# A nanobody against a putative Caldilinea transposase: the interface, substitution by substitution

The target is a putative transposase from Caldilinea; the chain used here may be one domain of it. The binder is a single-domain antibody (VHH). Every effect on binding described below rests on a computed score of the interface, not on an experiment, and the structures are modelled as well. Numbering runs sequentially along each chain.

Target sequence: MAQPPAHPTARMTRMEVLHPHYASLDIHKKTVVACALTTEPNGRLRRQIRTFGTMTAELLALGDRLQTLGVRTVVMESTSEFWKPVYDLLEGRFELLVVNA

Starting binder sequence: DVQLVESGGGLVQAGGSLGLSCAASGTISRLGIMGWYRQAPGKQREMVATSPVVPLTFYADSAKGRFTISRDNAKNTVYLQMNSLKPEDTAVYYCNYFPLFGRDDDAQYWGQGTQVTVSS

A model of the two together, with the target as the first chain:
Amino acid sequence: MAQPPAHPTARMTRMEVLHPHYASLDIHKKTVVACALTTEPNGRLRRQIRTFGTMTAELLALGDRLQTLGVRTVVMESTSEFWKPVYDLLEGRFELLVVNA
Amino acid sequence: DVQLVESGGGLVQAGGSLGLSCAASGTISRLGIMGWYRQAPGKQREMVATSPVVPLTFYADSAKGRFTISRDNAKNTVYLQMNSLKPEDTAVYYCNYFPLFGRDDDAQYWGQGTQVTVSS
């Protein structure tokens, strides 16, 4: 039986999903701030933050970056209408979770 | 600054249940991650459960099906309901807050911990 891995990194075993990679999107009219939570090989959690514009090409690039980072789940808030175009462009690539403010 | 205070730890028989709570003082974001970690004697601290945003939750394999994390953003409080406890769950349990949209990847906040002891 393998010993649990190191804290706070008690995250990475082949038999545990300690922290699936996910991203939270802060969506405004002209910008999307994407924060991806990723796990380093040593199990340490890292924030990867990048800002994108809201034109179609930039939203596709956002999706490409999140996919490269191994993100499976993308979280966005429904506090405005600006999330809907982002949802539509990312649908089918990720598990999308829309949450109320 | 954020301060975290855990409560609810104690001694319980194997198979029993115990509920932990962690109240945060100071400013926290509903998009920041709250969670529970534990550390048994002589071992490294490990993740038990996290709640990045209600209702999204993640669990260590050892906790799945037995433990439930929940979060009440109005009270700045995160809970861990532990059922079907086993002696191997004996540890100090720590509350954690990881601000997702922060200035520094190292800015994590920890509580002082609460002891959970599961007797056979």

The site is mostly a strand surface. Its nonpolar part includes the target's Tyr22, Leu25, Val33, Cys35, Leu37, Leu45, Val75, Leu97 and Val99. Charge sits around it: Arg46 and Arg47 on one side, with Asp26, Glu77 and Glu16 elsewhere. In the starting model, the binder's third loop (CDR3) supplies Phe98, Leu100 and Phe101 to the nonpolar surface, while Asp105 forms a salt bridge with the target's Arg47. From the first loop (CDR1), Arg30 pairs with Glu77. Pro52, Val53 and Phe58 of the second loop (CDR2) cover Tyr22 and its neighbors. This is the first working design.

1. In the variant with arginine 30 to methionine, proline 52 to methionine and phenylalanine 58 to tyrosine, the bond with the target is predicted to be about as strong as in the working design, which stays unchanged. Arg30 had a salt bridge with the target's Glu77 and contact with Ala101; Met30 keeps only the latter. Met52 holds Pro52's contact with Tyr22 and adds Val75, though the binder's Val53 gives up Val75. Phe58 rested on Pro20 and Tyr22, whereas the Tyr58 side chain hydrogen-bonds to the backbone of Leu18 and His19. The lost charge pair may offset the new contacts, since methionine carries no charge.

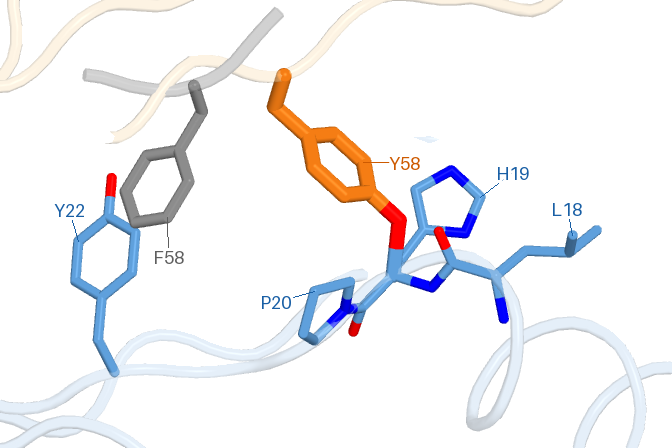
Close-up of phenylalanine 58 to tyrosine, with the target's Leu18, His19, Pro20 and Tyr22; the old side chain is gray, the new one orange and the target's residues blue. Only one of the repeated predictions is pictured each time, with dashes for its possible hydrogen bonds; some don't hold up in repeat predictions, and the text doesn't count them.

2. The outcome of methionine 34 to leucine, proline 52 to leucine, proline 55 to valine and proline 99 to alanine is no real change in predicted binding, and the working design stands. Position 34 has no steady target contact with either residue. Leu52 stays on the target's Tyr22, as Pro52 did, and Val55 only grazes Leu97 and Val99, where Pro55 had nothing steady. The backbone hydrogen bond from position 99 to Arg47 survives. With the main contacts so little altered, a flat result is plausible.

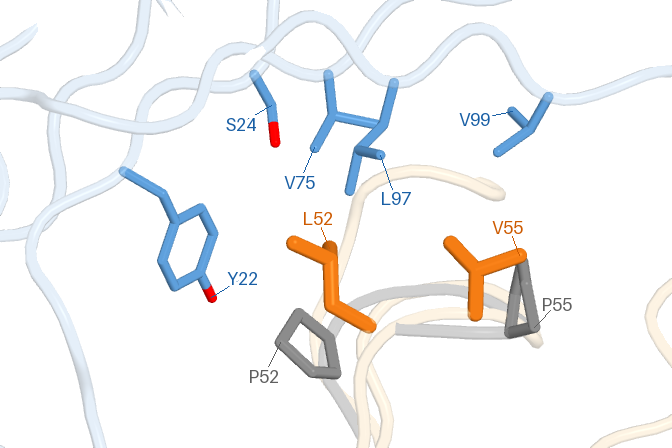
Close-up of proline 52 to leucine and proline 55 to valine, with the target's Tyr22, Ser24, Val75, Leu97 and Val99.

3. By the model's reckoning, the variant with proline 55 to glutamate, glycine 102 to glutamine and alanine 107 to asparagine is a far stronger binder than the working design. Glu55 now rests on the target's Leu97 and Val99, where Pro55 had no steady contact. Gln102 lies against Arg47, which Gly102 only grazed, and Asn107 adds a backbone hydrogen bond to Arg47. Nearby, the binder's Arg103 gains Ile49, while Val53 loses Val75. Glutamine's larger side chain probably helps cover Arg47, but the three substitutions arrive together and cannot be ranked. All three are carried forward.

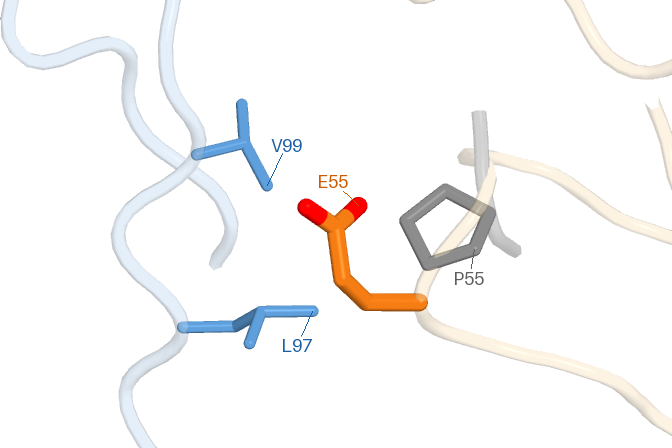
Close-up of proline 55 to glutamate, with the target's Leu97 and Val99.

4. In the variant with phenylalanine 98 to tryptophan, leucine 100 to isoleucine, phenylalanine 101 to asparagine and arginine 103 to tryptophan, the bond with the target is predicted to be far weaker than in the working design, which is kept. Phe98 had covered the target's Leu37, Leu45 and Arg47; Leu100 had touched Tyr22 and Cys35; Phe101 had sat among Ser24, Asp26, Val33 and Cys35; and Arg103 had met Ile49. The model cannot place the new candidate reliably, so there are no new contacts to compare. Polar asparagine is a poor match for Val33 and Cys35, which may contribute, but the four effects are not separable.

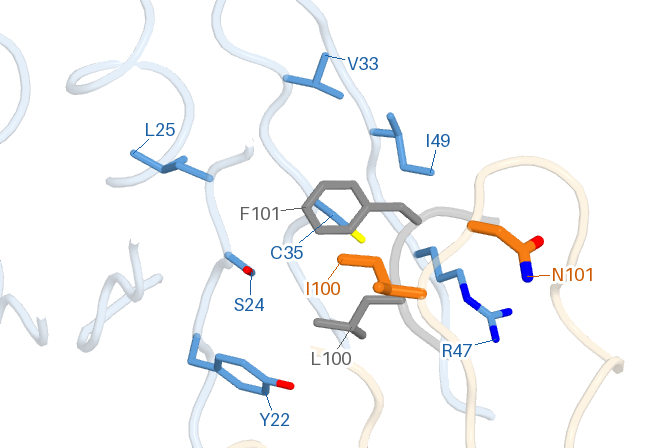
Close-up of leucine 100 to isoleucine and phenylalanine 101 to asparagine, the variant laid onto the earlier design's pose, with the target's Tyr22, Ser24, Leu25, Val33, Cys35, Arg47 and Ile49.

5. The outcome of phenylalanine 101 to methionine is a large loss of predicted binding to the target, so Phe101 stays. This substitution is made alone, and the effect belongs to it. Phe101 had rested on the target's Ser24, Asp26, Val33 and Cys35; with Met101 the binder's placement becomes unreliable. Methionine is also nonpolar, so the missing aromatic ring is the likelier reason.

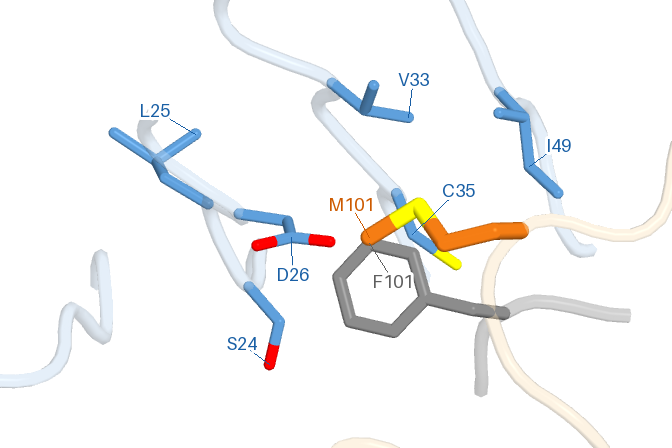
Close-up of phenylalanine 101 to methionine, with the target's Ser24, Leu25, Asp26, Val33, Cys35 and Ile49.

6. By the model's reckoning, the variant with phenylalanine 101 to tryptophan, arginine 103 to threonine, aspartate 105 to asparagine and tyrosine 109 to isoleucine is a weaker binder than the working design, which remains in place. Trp101 keeps the target's Ser24 and Asp26 but loses Val33 and Cys35. Thr103 no longer reaches Ile49. Asp105 had formed salt bridges with Arg46 and Arg47, and Asn105 merely grazes both. Position 109 has no steady contact before or after. The binder's Leu56 gains Thr73 and Leu97, but Gln102 and Asn107 lose their contacts with Arg47. Neutral asparagine cannot replace the salt bridges, a likely part of the loss.

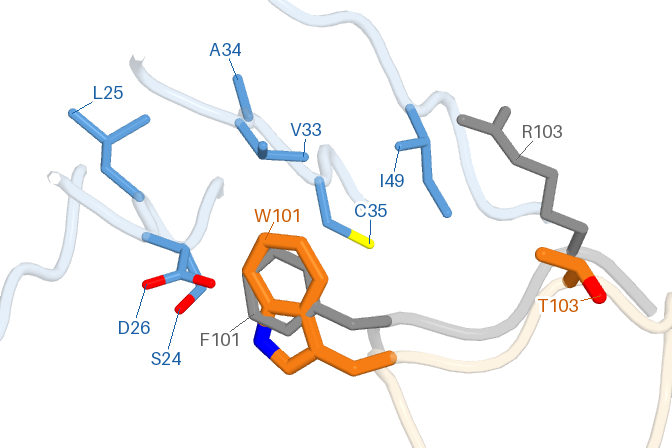
Close-up of phenylalanine 101 to tryptophan and arginine 103 to threonine, with the target's Ser24, Leu25, Asp26, Val33, Ala34, Cys35 and Ile49.

7. In the variant with arginine 30 to glutamine, proline 52 to leucine, phenylalanine 58 to asparagine and leucine 100 to proline, the bond with the target is predicted to be far stronger than in the working design. Gln30 gives up the salt bridge with the target's Glu77, but touches Val99 and hydrogen-bonds through its side chain to the backbone of Asn100. Leu52 covers Tyr22, Leu37 and Val75, where Pro52 met only Tyr22. Two changes reduce contact: Asn58 keeps Pro20 but not His19, and Pro100 loses Tyr22 and the backbone bond to Arg47. The binder's Leu31 gains Val75 and a backbone bond to Ser24. Leucine's greater nonpolar bulk at 52 may help, though the same change brought nothing in candidate 2, in other company. All four substitutions are carried forward, with no single one credited.

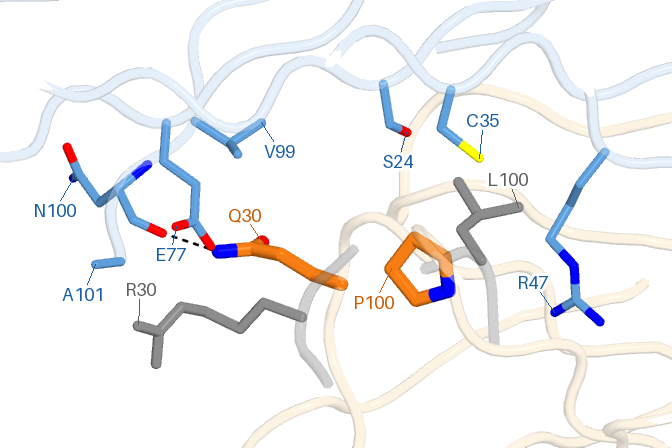
Close-up of arginine 30 to glutamine and leucine 100 to proline, with the target's Ser24, Cys35, Arg47, Glu77, Val99, Asn100 and Ala101.

8. The outcome of glutamine 30 to phenylalanine, leucine 52 to valine, phenylalanine 101 to tyrosine and arginine 103 to leucine is a large loss of predicted binding to the target, and the working design is retained. Before the change, Gln30 met Val99 and Asn100, Leu52 covered Tyr22, Leu37 and Val75, Phe101 lay among Ser24, Leu25, Asp26, Val33 and Cys35, and Arg103 touched Ile49. No trustworthy placement follows. Tyrosine keeps a ring at 101 but adds a polar hydroxyl, which may suit Val33 and Cys35 less well; the other changes could matter equally.

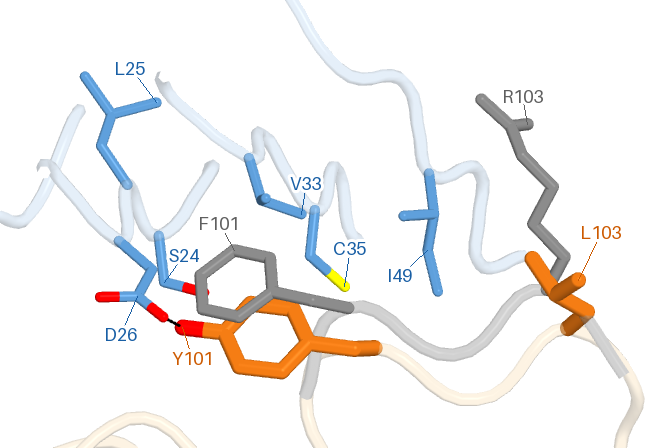
Close-up of phenylalanine 101 to tyrosine and arginine 103 to leucine, with the target's Ser24, Leu25, Asp26, Val33, Cys35 and Ile49.

9. By the model's reckoning, the variant with glutamine 30 to isoleucine, leucine 31 to isoleucine, glutamate 55 to proline and arginine 103 to proline is a far weaker binder than the working design, which does not change. Ile30 touches the target's Val99 and Ala101 but loses the hydrogen bond to Asn100, which a nonpolar side chain cannot make. Ile31 keeps Ser24 while losing Val75, Glu77 and the backbone bond. Pro55 grazes Leu97 just as Glu55 did, and Pro103 only brushes Ile49. The lost polar contact is one plausible cause among several.

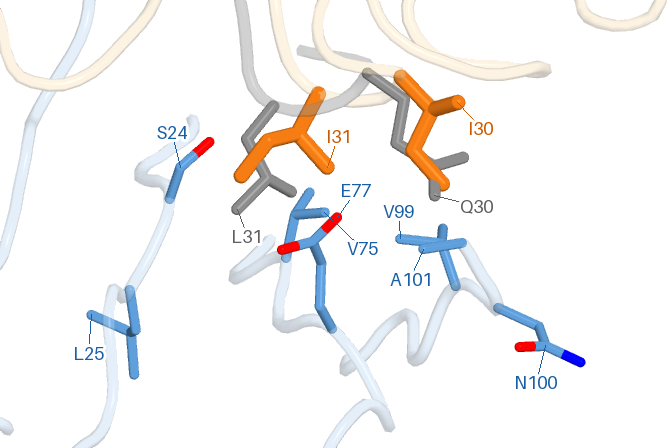
Close-up of leucine 31 to isoleucine and glutamine 30 to isoleucine, with the target's Ser24, Leu25, Val75, Glu77, Val99, Asn100 and Ala101.

10. In the variant with glutamine 30 to arginine, glutamate 55 to proline and glutamine 102 to glycine, the bond with the target is predicted to be far weaker than in the working design, which stays. Gln30 had met Val99 and the backbone of Asn100, Glu55 had grazed Leu97, and Gln102 had both lain against Arg47 and bonded to it through its backbone. The new complex has no dependable pose. Glycine has no side chain to cover Arg47, which may be part of the problem, but the combination hides each share.

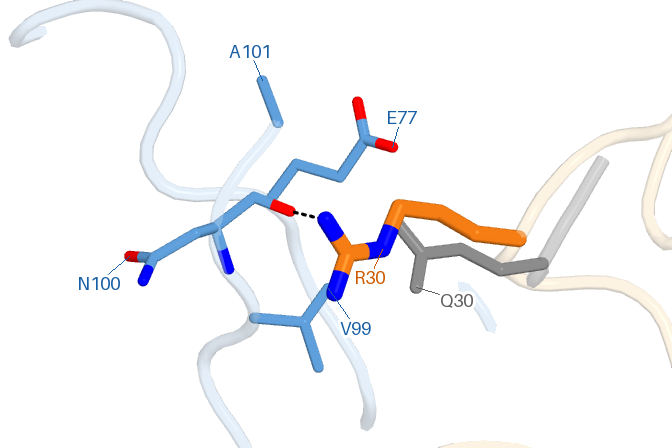
Close-up of glutamine 30 to arginine, with the target's Glu77, Val99, Asn100 and Ala101.

11. The outcome of leucine 52 to proline, glutamate 55 to proline and arginine 103 to proline is a large loss of predicted binding to the target; none is adopted. Pro52 keeps the target's Tyr22 but drops Leu37 and Val75. Pro55 has no steady contact, and Pro103 only skims Ile49. The binder's Val53 gains Val75, yet Leu31 loses its backbone bond to Ser24, Ile33 loses Leu45 and Phe98 loses Leu37. Proline is smaller than leucine and covers less nonpolar surface at 52, a likely contributor.

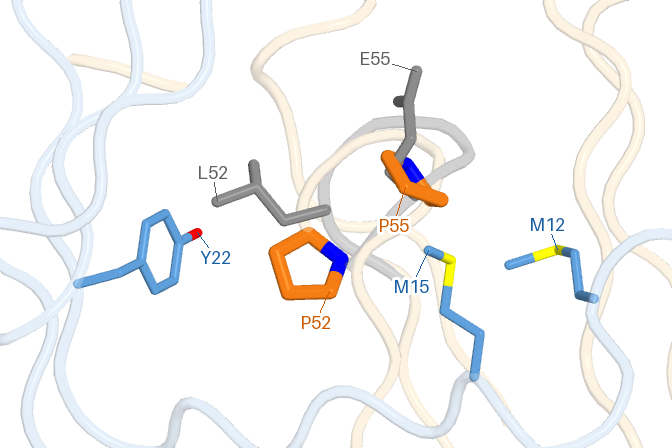
Close-up of leucine 52 to proline and glutamate 55 to proline, the old binder laid onto the new pose, with the target's Met12, Met15 and Tyr22.

12. By the model's reckoning, the variant with proline 99 to alanine is a stronger binder than the working design. The single substitution carries the effect, and it is carried forward. Ala99 loses Pro99's backbone hydrogen bond to the target's Arg47, but neighboring Pro100 gains one, along with contact with Cys35. Against that, Gln30 loses Val99, Leu31 loses its backbone bond to Ser24 and Phe98 loses Arg46. The contacts are a trade and do not fully explain the gain.

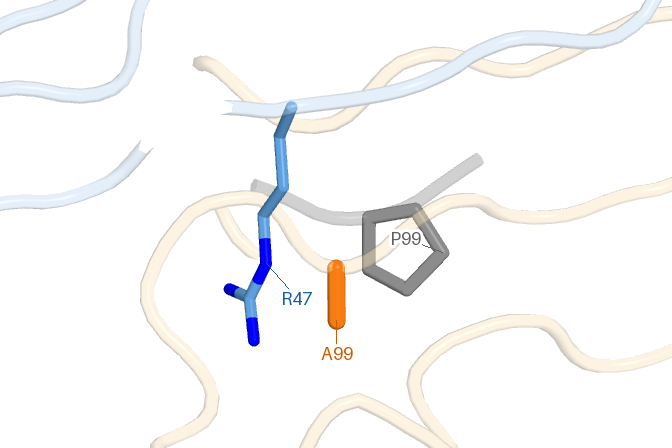
Close-up of proline 99 to alanine, with the target's Arg47.

13. In the variant with leucine 56 to glycine, the bond with the target is predicted to be weaker than in the working design, so Leu56 stays. Leu56 had rested on the target's Tyr22 and Leu97; Gly56 barely reaches Tyr22. As the pose shifts, the binder's Ile33 trades Leu37 and Leu45 for Tyr22, and Tyr37 picks up Leu45. Glycine has no side chain to cover the nonpolar surface, which probably accounts for much of this isolated effect.

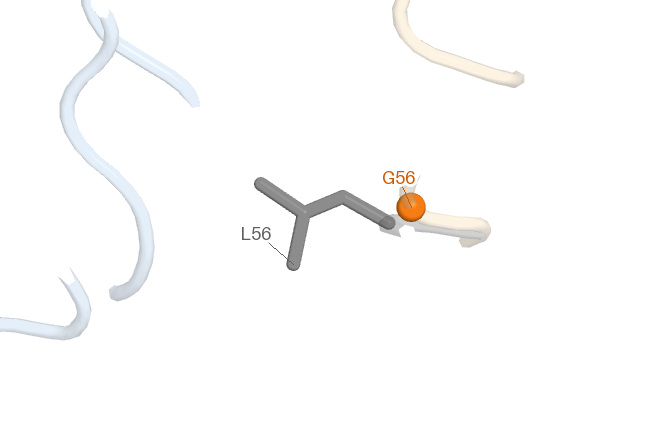
Close-up of leucine 56 to glycine, the old binder laid onto the new pose, with no target residue close enough to be drawn.

14. The outcome of leucine 56 to tyrosine, asparagine 58 to tyrosine and phenylalanine 101 to lysine is a large loss of predicted binding to the target, and the working design holds. Tyr56 reaches Met15, Val17, Thr73 and Leu97 but leaves Tyr22. Tyr58 gains Leu18, Pro20, Leu45 and a side-chain hydrogen bond to the backbone of Gly43, where Asn58 had no steady contact. Lys101, however, only grazes Asp26, Val33 and Ile49. A charged side chain is ill suited to Val33 and Cys35, which may outweigh the added contacts.

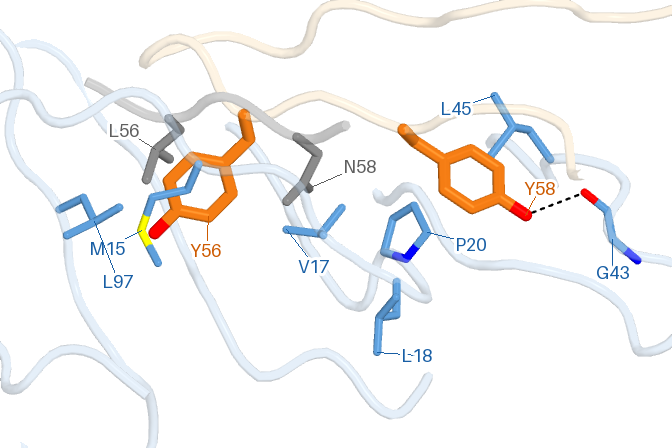
Close-up of leucine 56 to tyrosine and asparagine 58 to tyrosine, with the target's Met15, Val17, Leu18, Pro20, Gly43, Leu45 and Leu97.

15. By the model's reckoning, the variant with leucine 56 to phenylalanine, phenylalanine 98 to serine, phenylalanine 101 to tryptophan and glutamine 108 to asparagine is a far weaker binder than the working design, which is left as it was. Phe56 touches His21 and Tyr22 but not Leu97. Ser98 hydrogen-bonds to Arg47 yet loses Leu37 and Leu45. Trp101 bonds to Asp26 and keeps Val33, but loses Ser24, Leu25 and Cys35. Asn108 loses a faint touch on Leu45. Small, polar serine cannot cover the two leucines as phenylalanine does, a probable part of the loss.

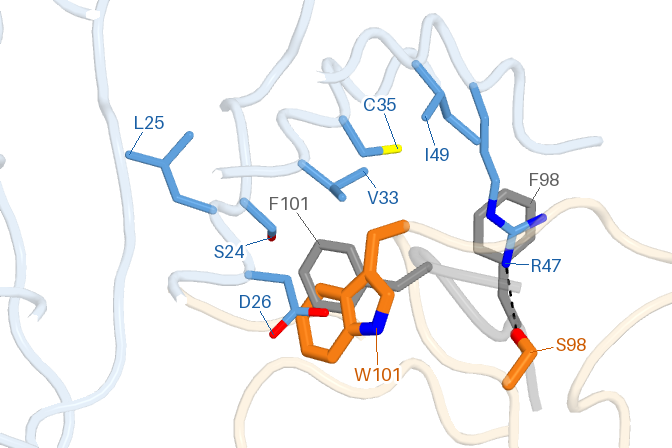
Close-up of phenylalanine 101 to tryptophan and phenylalanine 98 to serine, with the target's Ser24, Leu25, Asp26, Val33, Cys35, Arg47 and Ile49.

16. In the variant with phenylalanine 98 to leucine, the bond with the target is predicted to be far weaker than in the working design, and Phe98 is kept. Leu98 still touches Arg47 but loses Leu37 and Leu45. The pose shifts, costing Ile33 its contact with Leu45, Met47 its contact with Gly43 and Pro100 its contact with Cys35. Since leucine is also nonpolar, its smaller size and missing ring are the likelier reasons for this isolated effect.

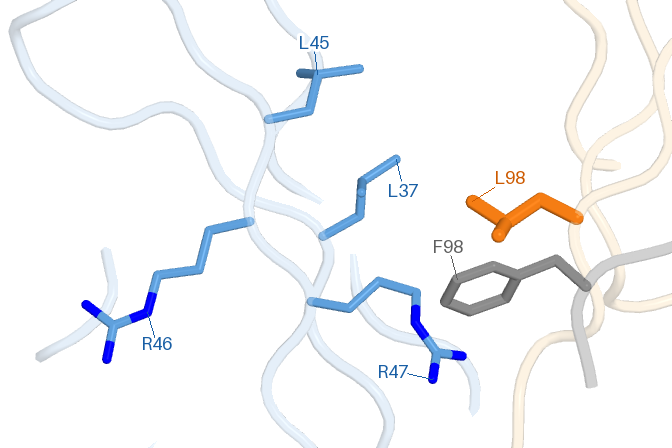
Close-up of phenylalanine 98 to leucine, with the target's Leu37, Leu45, Arg46 and Arg47.

17. The outcome of glutamate 55 to leucine, leucine 56 to glutamine, phenylalanine 101 to methionine and asparagine 107 to glutamate is a large loss of predicted binding to the target, and the working design stays. Glu55 had grazed Leu97 and Val99, Leu56 had covered Tyr22 and Leu97, Phe101 had filled its place around Val33 and Cys35, and Asn107 had brushed Arg47. The model finds no reliable placement for the variant. Methionine at 101 also fared badly alone in candidate 5, so it may well contribute here.

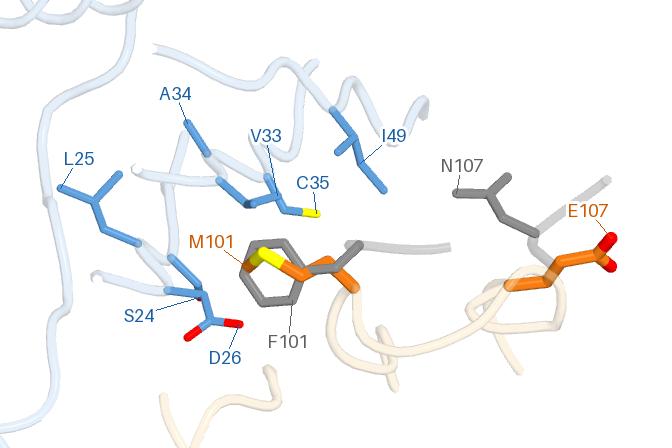
Close-up of phenylalanine 101 to methionine and asparagine 107 to glutamate, with the target's Ser24, Leu25, Asp26, Val33, Ala34, Cys35 and Ile49.

18. By the model's reckoning, the variant with tyrosine 59 to asparagine, phenylalanine 98 to isoleucine, proline 100 to phenylalanine and asparagine 107 to valine is a far weaker binder than the working design, which is not altered. Ile98 keeps Leu37 and Leu45 but loses Arg47. Phe100 keeps its backbone bond to Arg47 and spreads over Tyr22, Ala23, Ser24, Cys35 and Leu37, while Val107 gains Leu45. Position 59 has no steady contact either way. The binder's Ile33 loses Leu37 and Leu45 as the pose shifts. Many contacts are gained, so the contacts alone do not explain the size of the loss.

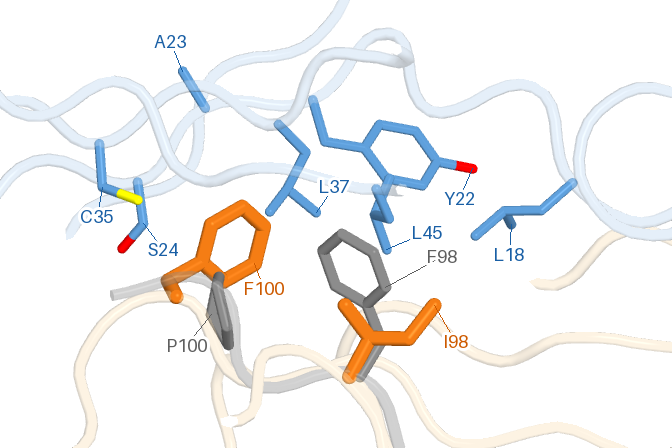
Close-up of proline 100 to phenylalanine and phenylalanine 98 to isoleucine, the old binder laid onto the new pose, with the target's Leu18, Tyr22, Ala23, Ser24, Cys35, Leu37 and Leu45.

The best design overall is the one from candidate 12. It is predicted to bind far more strongly than the starting design, and its modelled interface is confident. It combines Gln30, Leu52, Glu55, Asn58, Ala99, Pro100, Gln102 and Asn107 with the rest of the original sequence.

Final binder sequence: DVQLVESGGGLVQAGGSLGLSCAASGTISQLGIMGWYRQAPGKQREMVATSLVVELTNYADSAKGRFTISRDNAKNTVYLQMNSLKPEDTAVYYCNYFAPFQRDDDNQYWGQGTQVTVSS

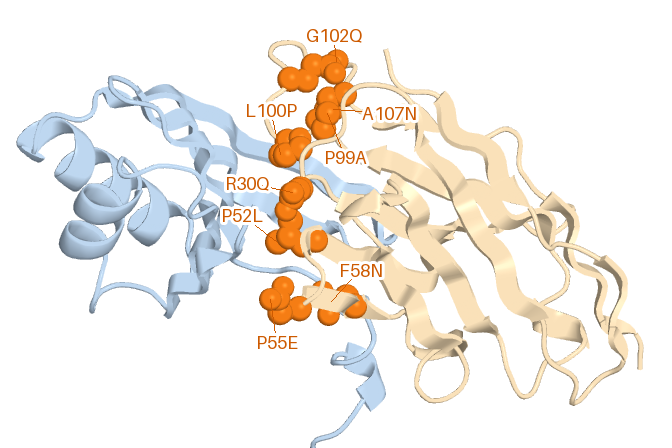
The whole final complex, with the target pale blue, the binder pale orange and the side chains that differ from the start shown as orange spheres.

What this target wants, as far as the predictions go, is a CDR3 with two aromatic anchors. They favor phenylalanine at binder position 101, against the target's Ser24, Leu25, Asp26, Val33 and Cys35. Methionine there is costly on its own, and asparagine, tryptophan, tyrosine and lysine all appear in losing combinations. They also favor phenylalanine at 98, over Leu37, Leu45 and Arg47: leucine alone is costly, while tryptophan, serine and isoleucine fail only in company.

Around Arg47, the predictions favor an acidic side chain at 105 for the salt bridge, and backbone hydrogen bonds from the same loop. Alanine at 99 helps once proline occupies 100, but brought no change in an earlier combination with leucine at 100. In CDR2, a nonpolar leucine at 56 is favored over glycine, and leucine at 52 gives good cover of Tyr22, though its own share of the gain is untested. Glutamine at 30, glutamate at 55 and glutamine at 102 came in with winning groups, so their separate value is also open.

The predictions advise against placing charge beside Val33 and Cys35, shrinking the side chains at 56 and 98, or judging a change by the number of contacts it adds. One feature still merits attention: the binder's Asp61 lies near the target's Glu16, and two like charges there are expected to be unfavorable.